Antibody Fv variants against a DUF1883 domain-containing protein from Gammaproteobacteria

Target sequence: MKFTHYDLGILIKNQVVEVSLSGNAANVYLMESRHFQEYKKARKRFGIGGLMMHTPVRLIVPHSGHWLVTLDFGGFIGKVDSNVKVYPANTSIEL

Starting heavy (HC) and light (LC) variable domains, each numbered sequentially: VH: DVQLQESGPSLVKPSQTLSLTCSVTGDSIDIRVWSWIRKFPGNRLEYMGYVSEDGYTYYNPSLKSRISITRDTSKNQYYLDLNSVTTEDTATYYCANIDFDYWGQGTLVTVSA VL: DIVLTQSPATLSVTPGNSVSLSCRASQSVYNQLHWYQQKSHESPRLLIKFASESVSGIPSRFSGSGSGTDFTLSINSVETEDFGMYFCQQLLKLPFTFGGGTKLEIK

Predicted complex (target, then binder):
Amino acid sequence: MKFTHYDLGILIKNQVVEVSLSGNAANVYLMESRHFQEYKKARKRFGIGGLMMHTPVRLIVPHSGHWLVTLDFGGFIGKVDSNVKVYPANTSIEL
Amino acid sequence: DVQLQESGPSLVKPSQTLSLTCSVTGDSIDIRVWSWIRKFPGNRLEYMGYVSEDGYTYYNPSLKSRISITRDTSKNQYYLDLNSVTTEDTATYYCANIDFDYWGQGTLVTVSA
Amino acid sequence: DIVLTQSPATLSVTPGNSVSLSCRASQSVYNQLHWYQQKSHESPRLLIKFASESVSGIPSRFSGSGSGTDFTLSINSVETEDFGMYFCQQLLKLPFTFGGGTKLEIK
């Protein structure tokens, strides 16, 4: 199964990860680095997210640590252009 | 409840390596990011770097390539090595988590001939 | 590196009076600023996180305000146990940096 990922490095609790999609809906997850290995191996999606049809999607970092964003189509054929931005903690999510 | 305790020598000679241990209880070190900070005489604090829960490191460029931060998850400890020390490295060294809400008590290391 | 300038360097106060401590950043750090108290021979104690958020176990007489480049720690009705050093810290960019501190001492 094809996937796209963004290694965001160390993020601090309450930082905001904004994911923008253009194209098909996709499974979008913010996951810890330790869970990314299970995702690569067995496509286990431990983290915050789900199937996203509307963008931008804003995901809040629940605790400090090493985080990634993953995007996939669950084994289905699809196309998506994606962009990820990270905002400081307690940033307004309006606009 | 999380507790951190620094340990290591209190006196190091110039040109040697300063080696410190931070022992963590009440939490597993492989689920958090852990830091080293030092406080110089005169109350100047310096962030030295971190080791992440998956072993990824950051080092303050001011320390160039003299610094190494490692860990041993089986002992629930992480370590600071600072190579080629001078008297300018005399400071109180602290371990802390990345959110800075847990600090060790600090250990004074004097670098002197 | 982001430079934090604390003022005044020393603040003398009679217990019962209120004080404000200043921290100024060389560039905007949004609300990514913490305040600490440090007494002699102790580790830093987190007082305020993210400019204005309270910390569990810290007396309500401590409060923080500001954003961007100008930050204030306020201590309402200073008590004798409050004397010591106070530091600000920015957490926007690595390396995280600290201010030079304000010494709060009895008048």
């Amino acid at each position: 199964m094809k996937f796209t990922h963004y290694d965001l490095g160390i993020l601090i609790k309450n930082q905001v990860v904004e994911v923008s999609l253009s194209g098909n809906a996709a499974n979008v997850y913010l996951m810890e680095s330790r869970h990314f290995q299970e995702y690569k191996k067995a496509r286990k999606r431990f983290g915050i997210g789900g199937l996203m049809m509307h963008t931008p999607v804003r995901l809040i970092v629940p605790h400090s640590g090493h985080w990634l964003v993953t995007l996939d189509f669950g084994g289905f054929i699809g196309k998506v252009d994606s962009n990820v931005k990270v905002y400081p903690a307690n940033t307004s999510i309006e606009l | 409840d999380v507790q951190l305790q620094e340990s290591g020598p209190s006196l190091v000679k110039p040109s040697q390596t300063l080696s410190l241990t931070c022992s963590v209880t009440g939490d597993s070190i492989d689920i958090r990011v852990w830091s080293w900070i030092r406080k110089f005489p005169g109350n100047r604090l310096e962030y030295m770097g971190y080791v992440s829960e998956d072993g990824y490191t950051y080092y303050n460029p001011s320390l160039k390539s003299r610094i190494s931060i490692t860990r041993d998850t089986s002992k629930n400890q992480y370590y600071l090595d600072l190579n080629s020390v001078t008297t300018e490295d005399t400071a109180t060294y602290y371990c802390a988590n990345i959110d800075f809400d847990y600090w060790g008590q600090g250990t004074l290391v004097t670098v002197s001939a | 590196d982001i430079v934090l300038t604390q003022s005044p360097a020393t603040l003398s106060v009679t217990p019962g009076n209120s004080v404000s401590l200043s921290c100024r950043a060389s560039q905007s750090v949004y609300n990514q600023l913490h305040w600490y108290q440090q007494k002699s021979h102790e580790s830093p104690r987190l007082l305020i996180k993210f400019a204005s958020e309270s910390v569990s176990g810290i007396p309500s007489r401590f409060s923080g305000s500001g954003s961007g480049t100008d930050f204030t720690l306020s201590i309402n009705s200073v008590e004798t146990e409050d004397f010591g050093m106070y530091f600000c810290q920015q957490l926007l960019k690595l390396p995280f940096t600290f201010g030079g501190g304000t010494k709060l001492e009895i008048k």

All structures and binding effects reported here were computed rather than measured.

1. When LC L94R was put into the starting design, predicted affinity for the target fell. L94, in CDR-L3, had made no steady contact with the target, and the arginine variant could not be placed with confidence, so contacts did not explain the loss. The starting design remained the current lead.

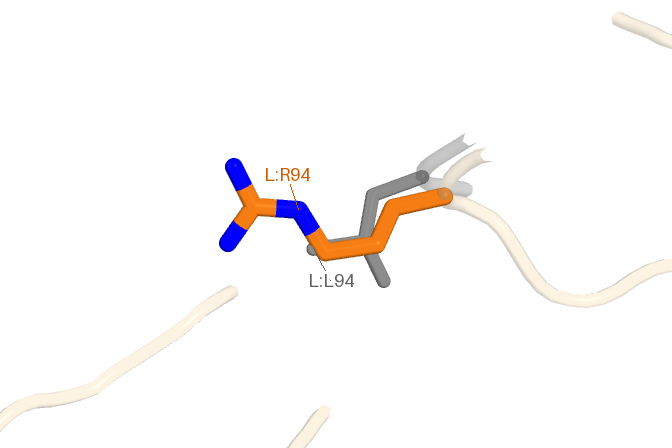
LC L94R, with no target residue near enough to draw; close-ups show the old side chain in gray, the new in orange and target residues in blue. Dashes in these pictures mark polar contacts in a single prediction; the text goes by what most predictions agree on, which may be fewer bonds.

2. For HC D54S, the direction of predicted binding was downward. D54, in CDR-H2, had hydrogen-bonded to target S33 and H66 and packed against H66. The variant had no dependable binding geometry, but a shorter, uncharged serine may have been unable to bridge both partners. The change was dropped.

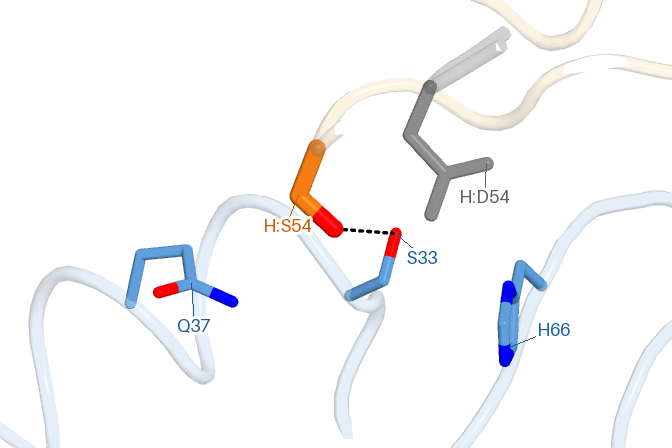
HC D54S with target S33, Q37 and H66.

3. Upon LC N31G, the modelled complex formed less readily. N31, in CDR-L1, had only grazed target A89 and N90, which hardly accounted for the result. Glycine may have loosened the loop, although the variant's position was too uncertain to tell. N31 was retained.

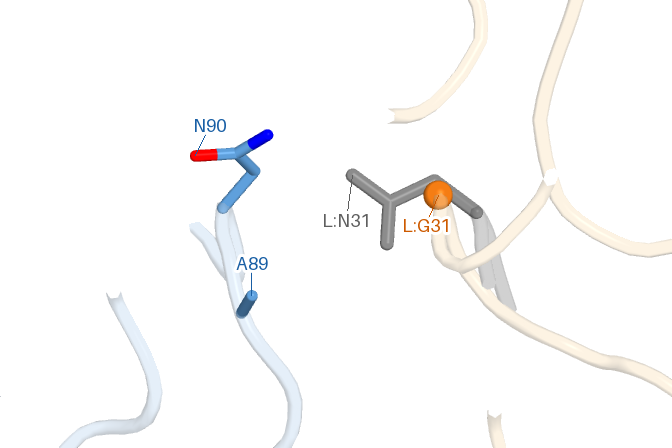
LC N31G with target A89 and N90.

4. Once HC D54T, HC I98N and LC N31W were introduced, the predicted interaction weakened greatly. The set altered the hydrogen-bonding HC D54, put a polar amide where HC I98 in CDR-H3 had packed against target I12, and added a bulky ring beside target A89 and N90. No reliable complex emerged, and no single change could be blamed. None was kept.

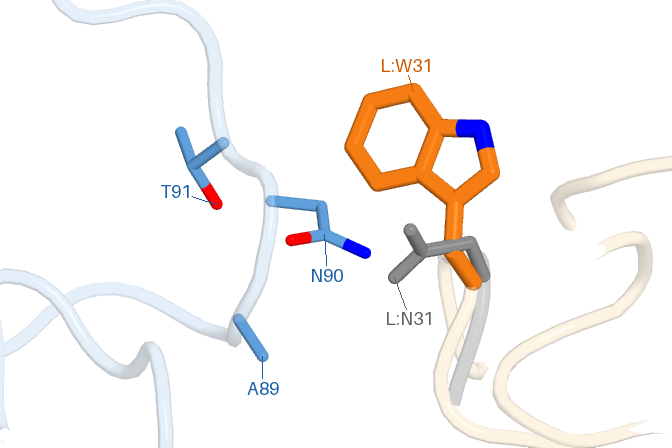
LC N31W overlaid on the earlier pose, with target A89, N90 and T91.

5. With LC Q32I in the binder, predicted affinity fell sharply. Q32, in CDR-L1, had packed against target P88 and hydrogen-bonded to the backbone of target A89. The variant's placement was unresolved, but an isoleucine side chain cannot form that bond, suggesting that this target loop needed a polar partner. The current lead stood.

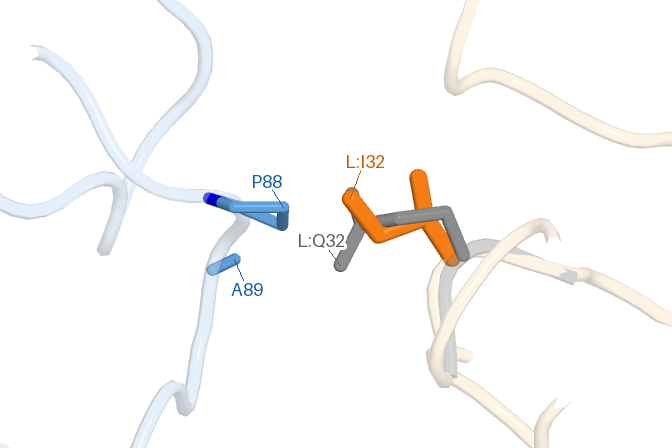
LC Q32I overlaid on the earlier pose, with target P88 and A89.

6. For HC E53S, HC D54S and LC Q32L together, computed binding went steeply downward. HC E53 had packed against target G65 and hydrogen-bonded to the backbone of target H66. Shortening both CDR-H2 acids while making LC position 32 nonpolar plausibly disturbed hydrogen bonds on both chains, though no trustworthy model showed this. The loss exceeded that from HC D54S alone, and the set was discarded.

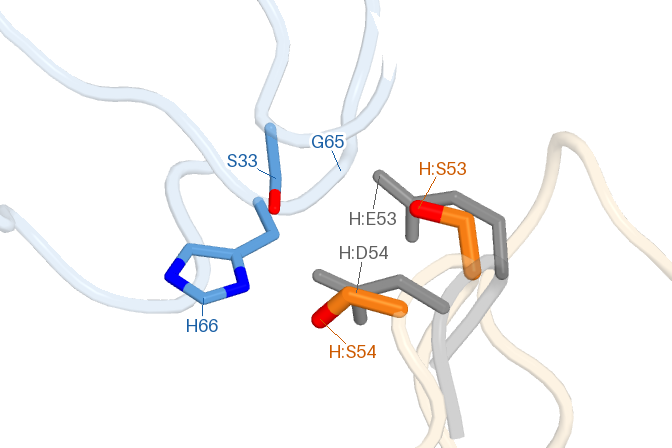
HC E53S and D54S overlaid on the earlier pose, with target S33, G65 and H66.

7. Upon HC R32F, E53I and D54N, the complex was predicted to form far less readily. HC R32, in CDR-H1, had no steady target contact, whereas E53 and D54 both hydrogen-bonded to target H66. Losing the two carboxylates was a possible cause, but the changes were not separated and the binding mode was indeterminate. The current lead was unchanged.

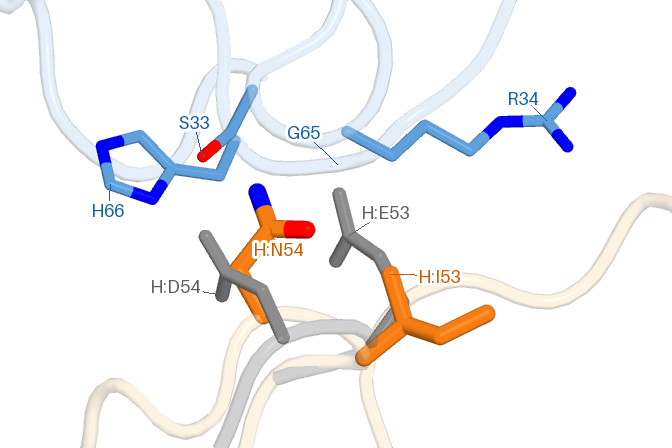
HC E53I and D54N overlaid on the earlier pose, with target S33, R34, G65 and H66.

8. Once HC D99L, LC Q32F and LC F50Y were made, the modelled interaction became much weaker. HC D99, in CDR-H3, had hydrogen-bonded to target S64, and LC F50, in CDR-L2, had packed against target A89. The variant could not be positioned reliably. Its two nonpolar replacements for hydrogen-bonding residues were likelier causes than the added tyrosine hydroxyl, but none was isolated or carried forward.

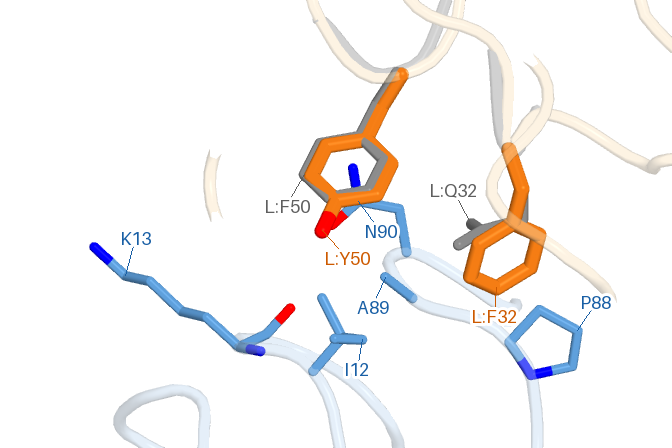
LC Q32F and F50Y overlaid on the earlier pose, with target I12, K13, P88, A89 and N90.

9. When HC Y50F, HC I98V and LC Y30R were combined, predicted affinity dropped markedly. The original residues had packed against target I10, I12 and P88, respectively. The changes removed a hydroxyl, shortened an aliphatic side chain and exchanged a ring for a charge. Poorer nonpolar packing was a reasonable inference, unconfirmed because the complex was poorly defined. All three were rejected.

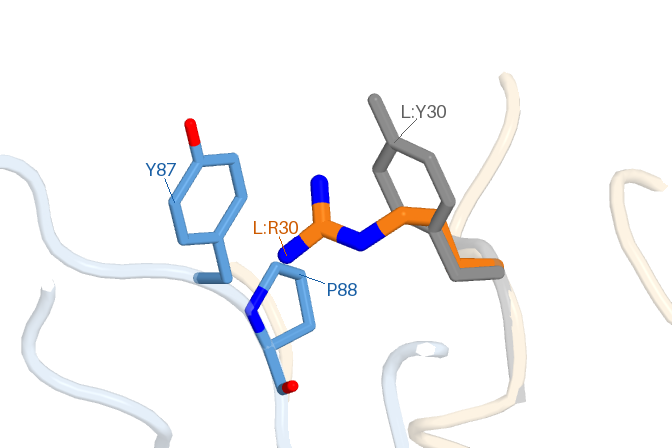
LC Y30R overlaid on the earlier pose, with target Y87 and P88.

10. For HC S52N, the computed trend in binding was downward. S52, in CDR-H2, had rested against target I10. A larger polar amide may have fitted badly beside this nonpolar strand residue, although its own contacts could not be established. Serine stayed.

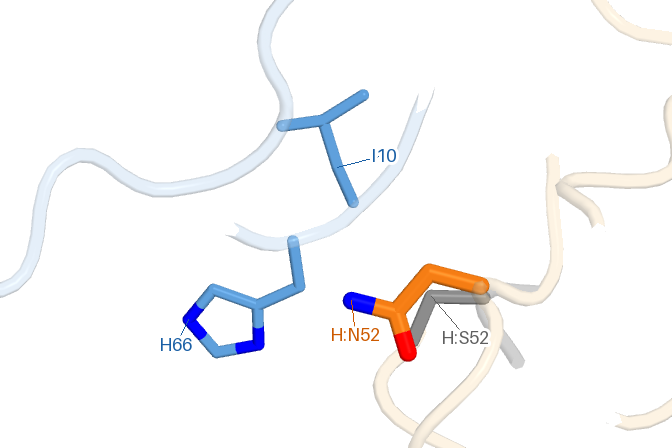
HC S52N overlaid on the earlier pose, with target I10 and H66.

11. Upon HC D99E, the predicted complex formed less readily. Glutamate kept the charge of the aspartate that had hydrogen-bonded to target S64, but added one methylene. The model was inconclusive about its contacts, yet the result suggested that reach mattered and that charge alone was insufficient. D99 was kept.

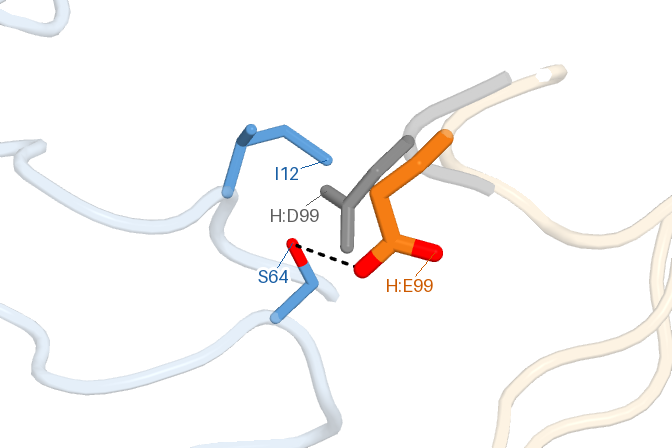
HC D99E with target I12 and S64.

12. Once LC F50K was introduced, the computed interaction weakened severely. A flexible, charged side chain replaced the ring that had packed against target A89. No well-defined arrangement was obtained, but lysine presumably offered a poor surface for the alanine methyl group. The change was not adopted.

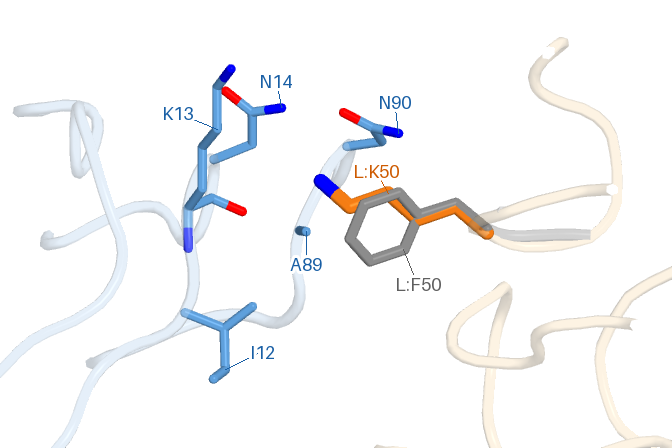
LC F50K overlaid on the earlier pose, with target I12, K13, N14, A89 and N90.

13. With HC Y50E in place, predicted affinity fell steeply. Y50, in CDR-H2, had lain against target I10. Glutamate would remove that aromatic surface and bring a charge next to a hydrocarbon side chain, a likely penalty, although the variant's orientation remained unsettled. Y50 was retained.

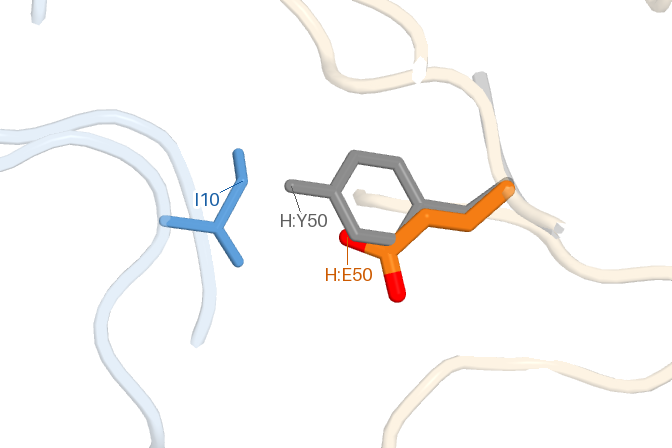
HC Y50E overlaid on the earlier pose, with target I10.

14. For HC V33L, HC D99Y and LC Y30I, modelled binding moved strongly downward. HC V33, in CDR-H1, had packed against target I10. The set enlarged it, replaced the aspartate bonded to target S64 with a bulky ring, and removed the ring against target P88. Crowding or lost contacts could have contributed, but no credible geometry distinguished them. The starting design was still the current lead.

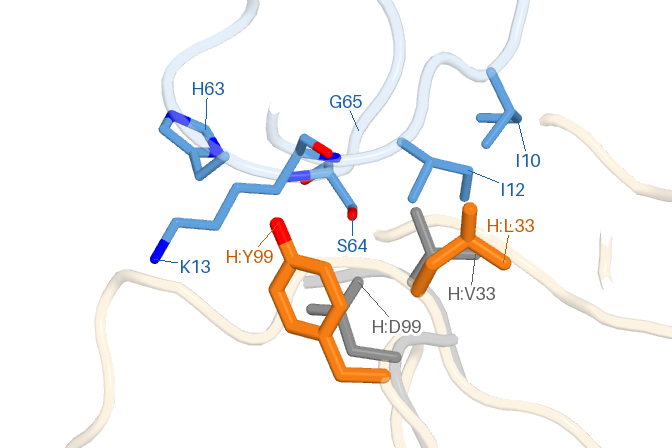
HC V33L and D99Y overlaid on the earlier pose, with target I10, I12, H63, S64 and G65.

15. Upon HC Y56M, the complex was predicted to form far more readily. Y56, in CDR-H2, had only brushed target H66, whereas methionine packed against it. LC Q32 also gained packing against target A89. The flexible thioether side chain probably adapted to the histidine better than the rigid tyrosine ring had. This design became the current lead.

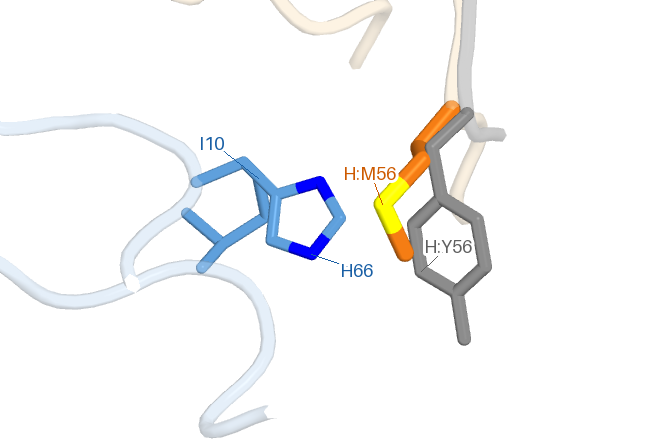
HC Y56M with target I10 and H66.

16. Once HC I29E, HC D54S and LC F96Y were added to the current lead, the predicted interaction strengthened. HC position 29 had no steady target contact before or after, and LC Y96, in CDR-L3, made only a glancing new contact with target I12. HC S54 kept the hydrogen bond and packing with target H66 but lost the bond to S33.

Contacts also shifted elsewhere. HC D30 gained packing against target H63, and HC R32 gained packing and a salt bridge with target E32. HC S52 lost its packing on target I10, and HC E53 lost its packing on target G65 and its bond to the H66 backbone. The new CDR-H1 contacts may have outweighed these losses, but no single change could be credited. HC D54S had been unfavorable alone in design 2, so it was either context-dependent or offset by the other changes. All three were carried forward into the new current lead.

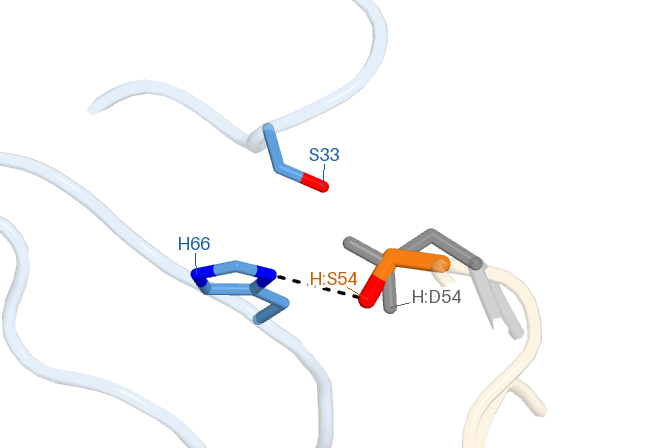
HC D54S with target S33 and H66.

17. When HC D30S, R32G and V33G were put into the current lead, predicted affinity fell sharply. D30 had packed against target H63, and V33 against target I10. R32 had packed against target E32, H63 and G65 and formed the salt bridge, despite lying near the like-charged target R34. The variant could not be located reliably on the target. Stripping these side chains and adding two glycines probably cost CDR-H1 both contact surface and rigidity. The set was dropped.

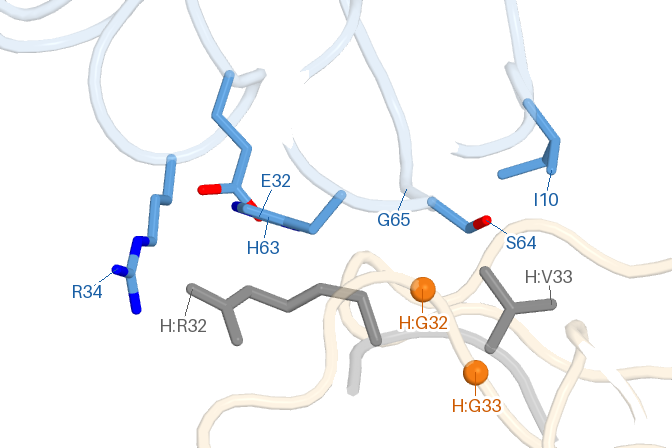
HC R32G and V33G overlaid on the earlier pose, with target I10, E32, R34, H63, S64 and G65.

Design 16 was the best overall, carrying HC I29E, D54S and Y56M and LC F96Y. It was predicted to bind far better than the starting design, with moderate confidence in the modelled interface.

Final sequence: VH: DVQLQESGPSLVKPSQTLSLTCSVTGDSEDIRVWSWIRKFPGNRLEYMGYVSESGMTYYNPSLKSRISITRDTSKNQYYLDLNSVTTEDTATYYCANIDFDYWGQGTLVTVSA VL: DIVLTQSPATLSVTPGNSVSLSCRASQSVYNQLHWYQQKSHESPRLLIKFASESVSGIPSRFSGSGSGTDFTLSINSVETEDFGMYFCQQLLKLPYTFGGGTKLEIK

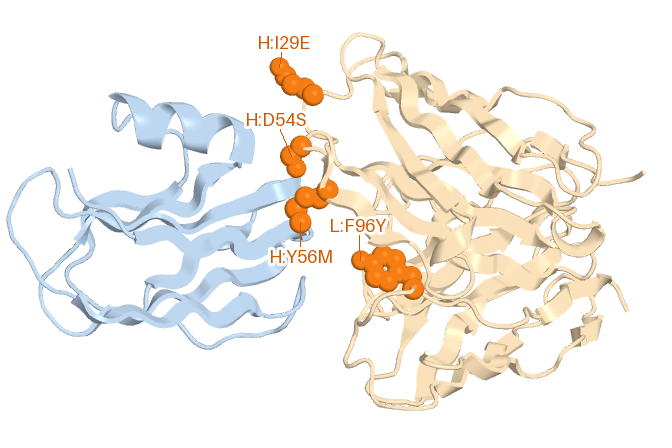
The whole final complex, with the target in pale blue, the binder in pale orange and side chains differing from the start as orange spheres.

The predictions favored nonpolar or aromatic cover for target I10 and I12, supplied by HC V33, Y50, M56 and I98. A flexible methionine at HC 56, which in the final model packed against target G9, I10 and H66, gave the clearest single gain. Around target E32 and H63 to H66, the best design used a salt-bridging arginine at HC 32, packing from HC D30, a small hydrogen-bonding residue at HC 54 and a short acid at HC 99. Like-charge pairs remained between HC R32 and target R34, and between HC E53 and target E32.

At the target loop from P88 to N90, the predictions favored an aromatic LC F50 and polar partners: LC Q32 for the A89 backbone, LC N31 for the N90 backbone and LC E53 for N90. They disfavored charged replacements at position 50 of either chain, nonpolar residues at LC 32, glycine at LC 31, arginine at LC 94, the larger HC N52 and E99, and wholesale trimming of the CDR-H1 side chains.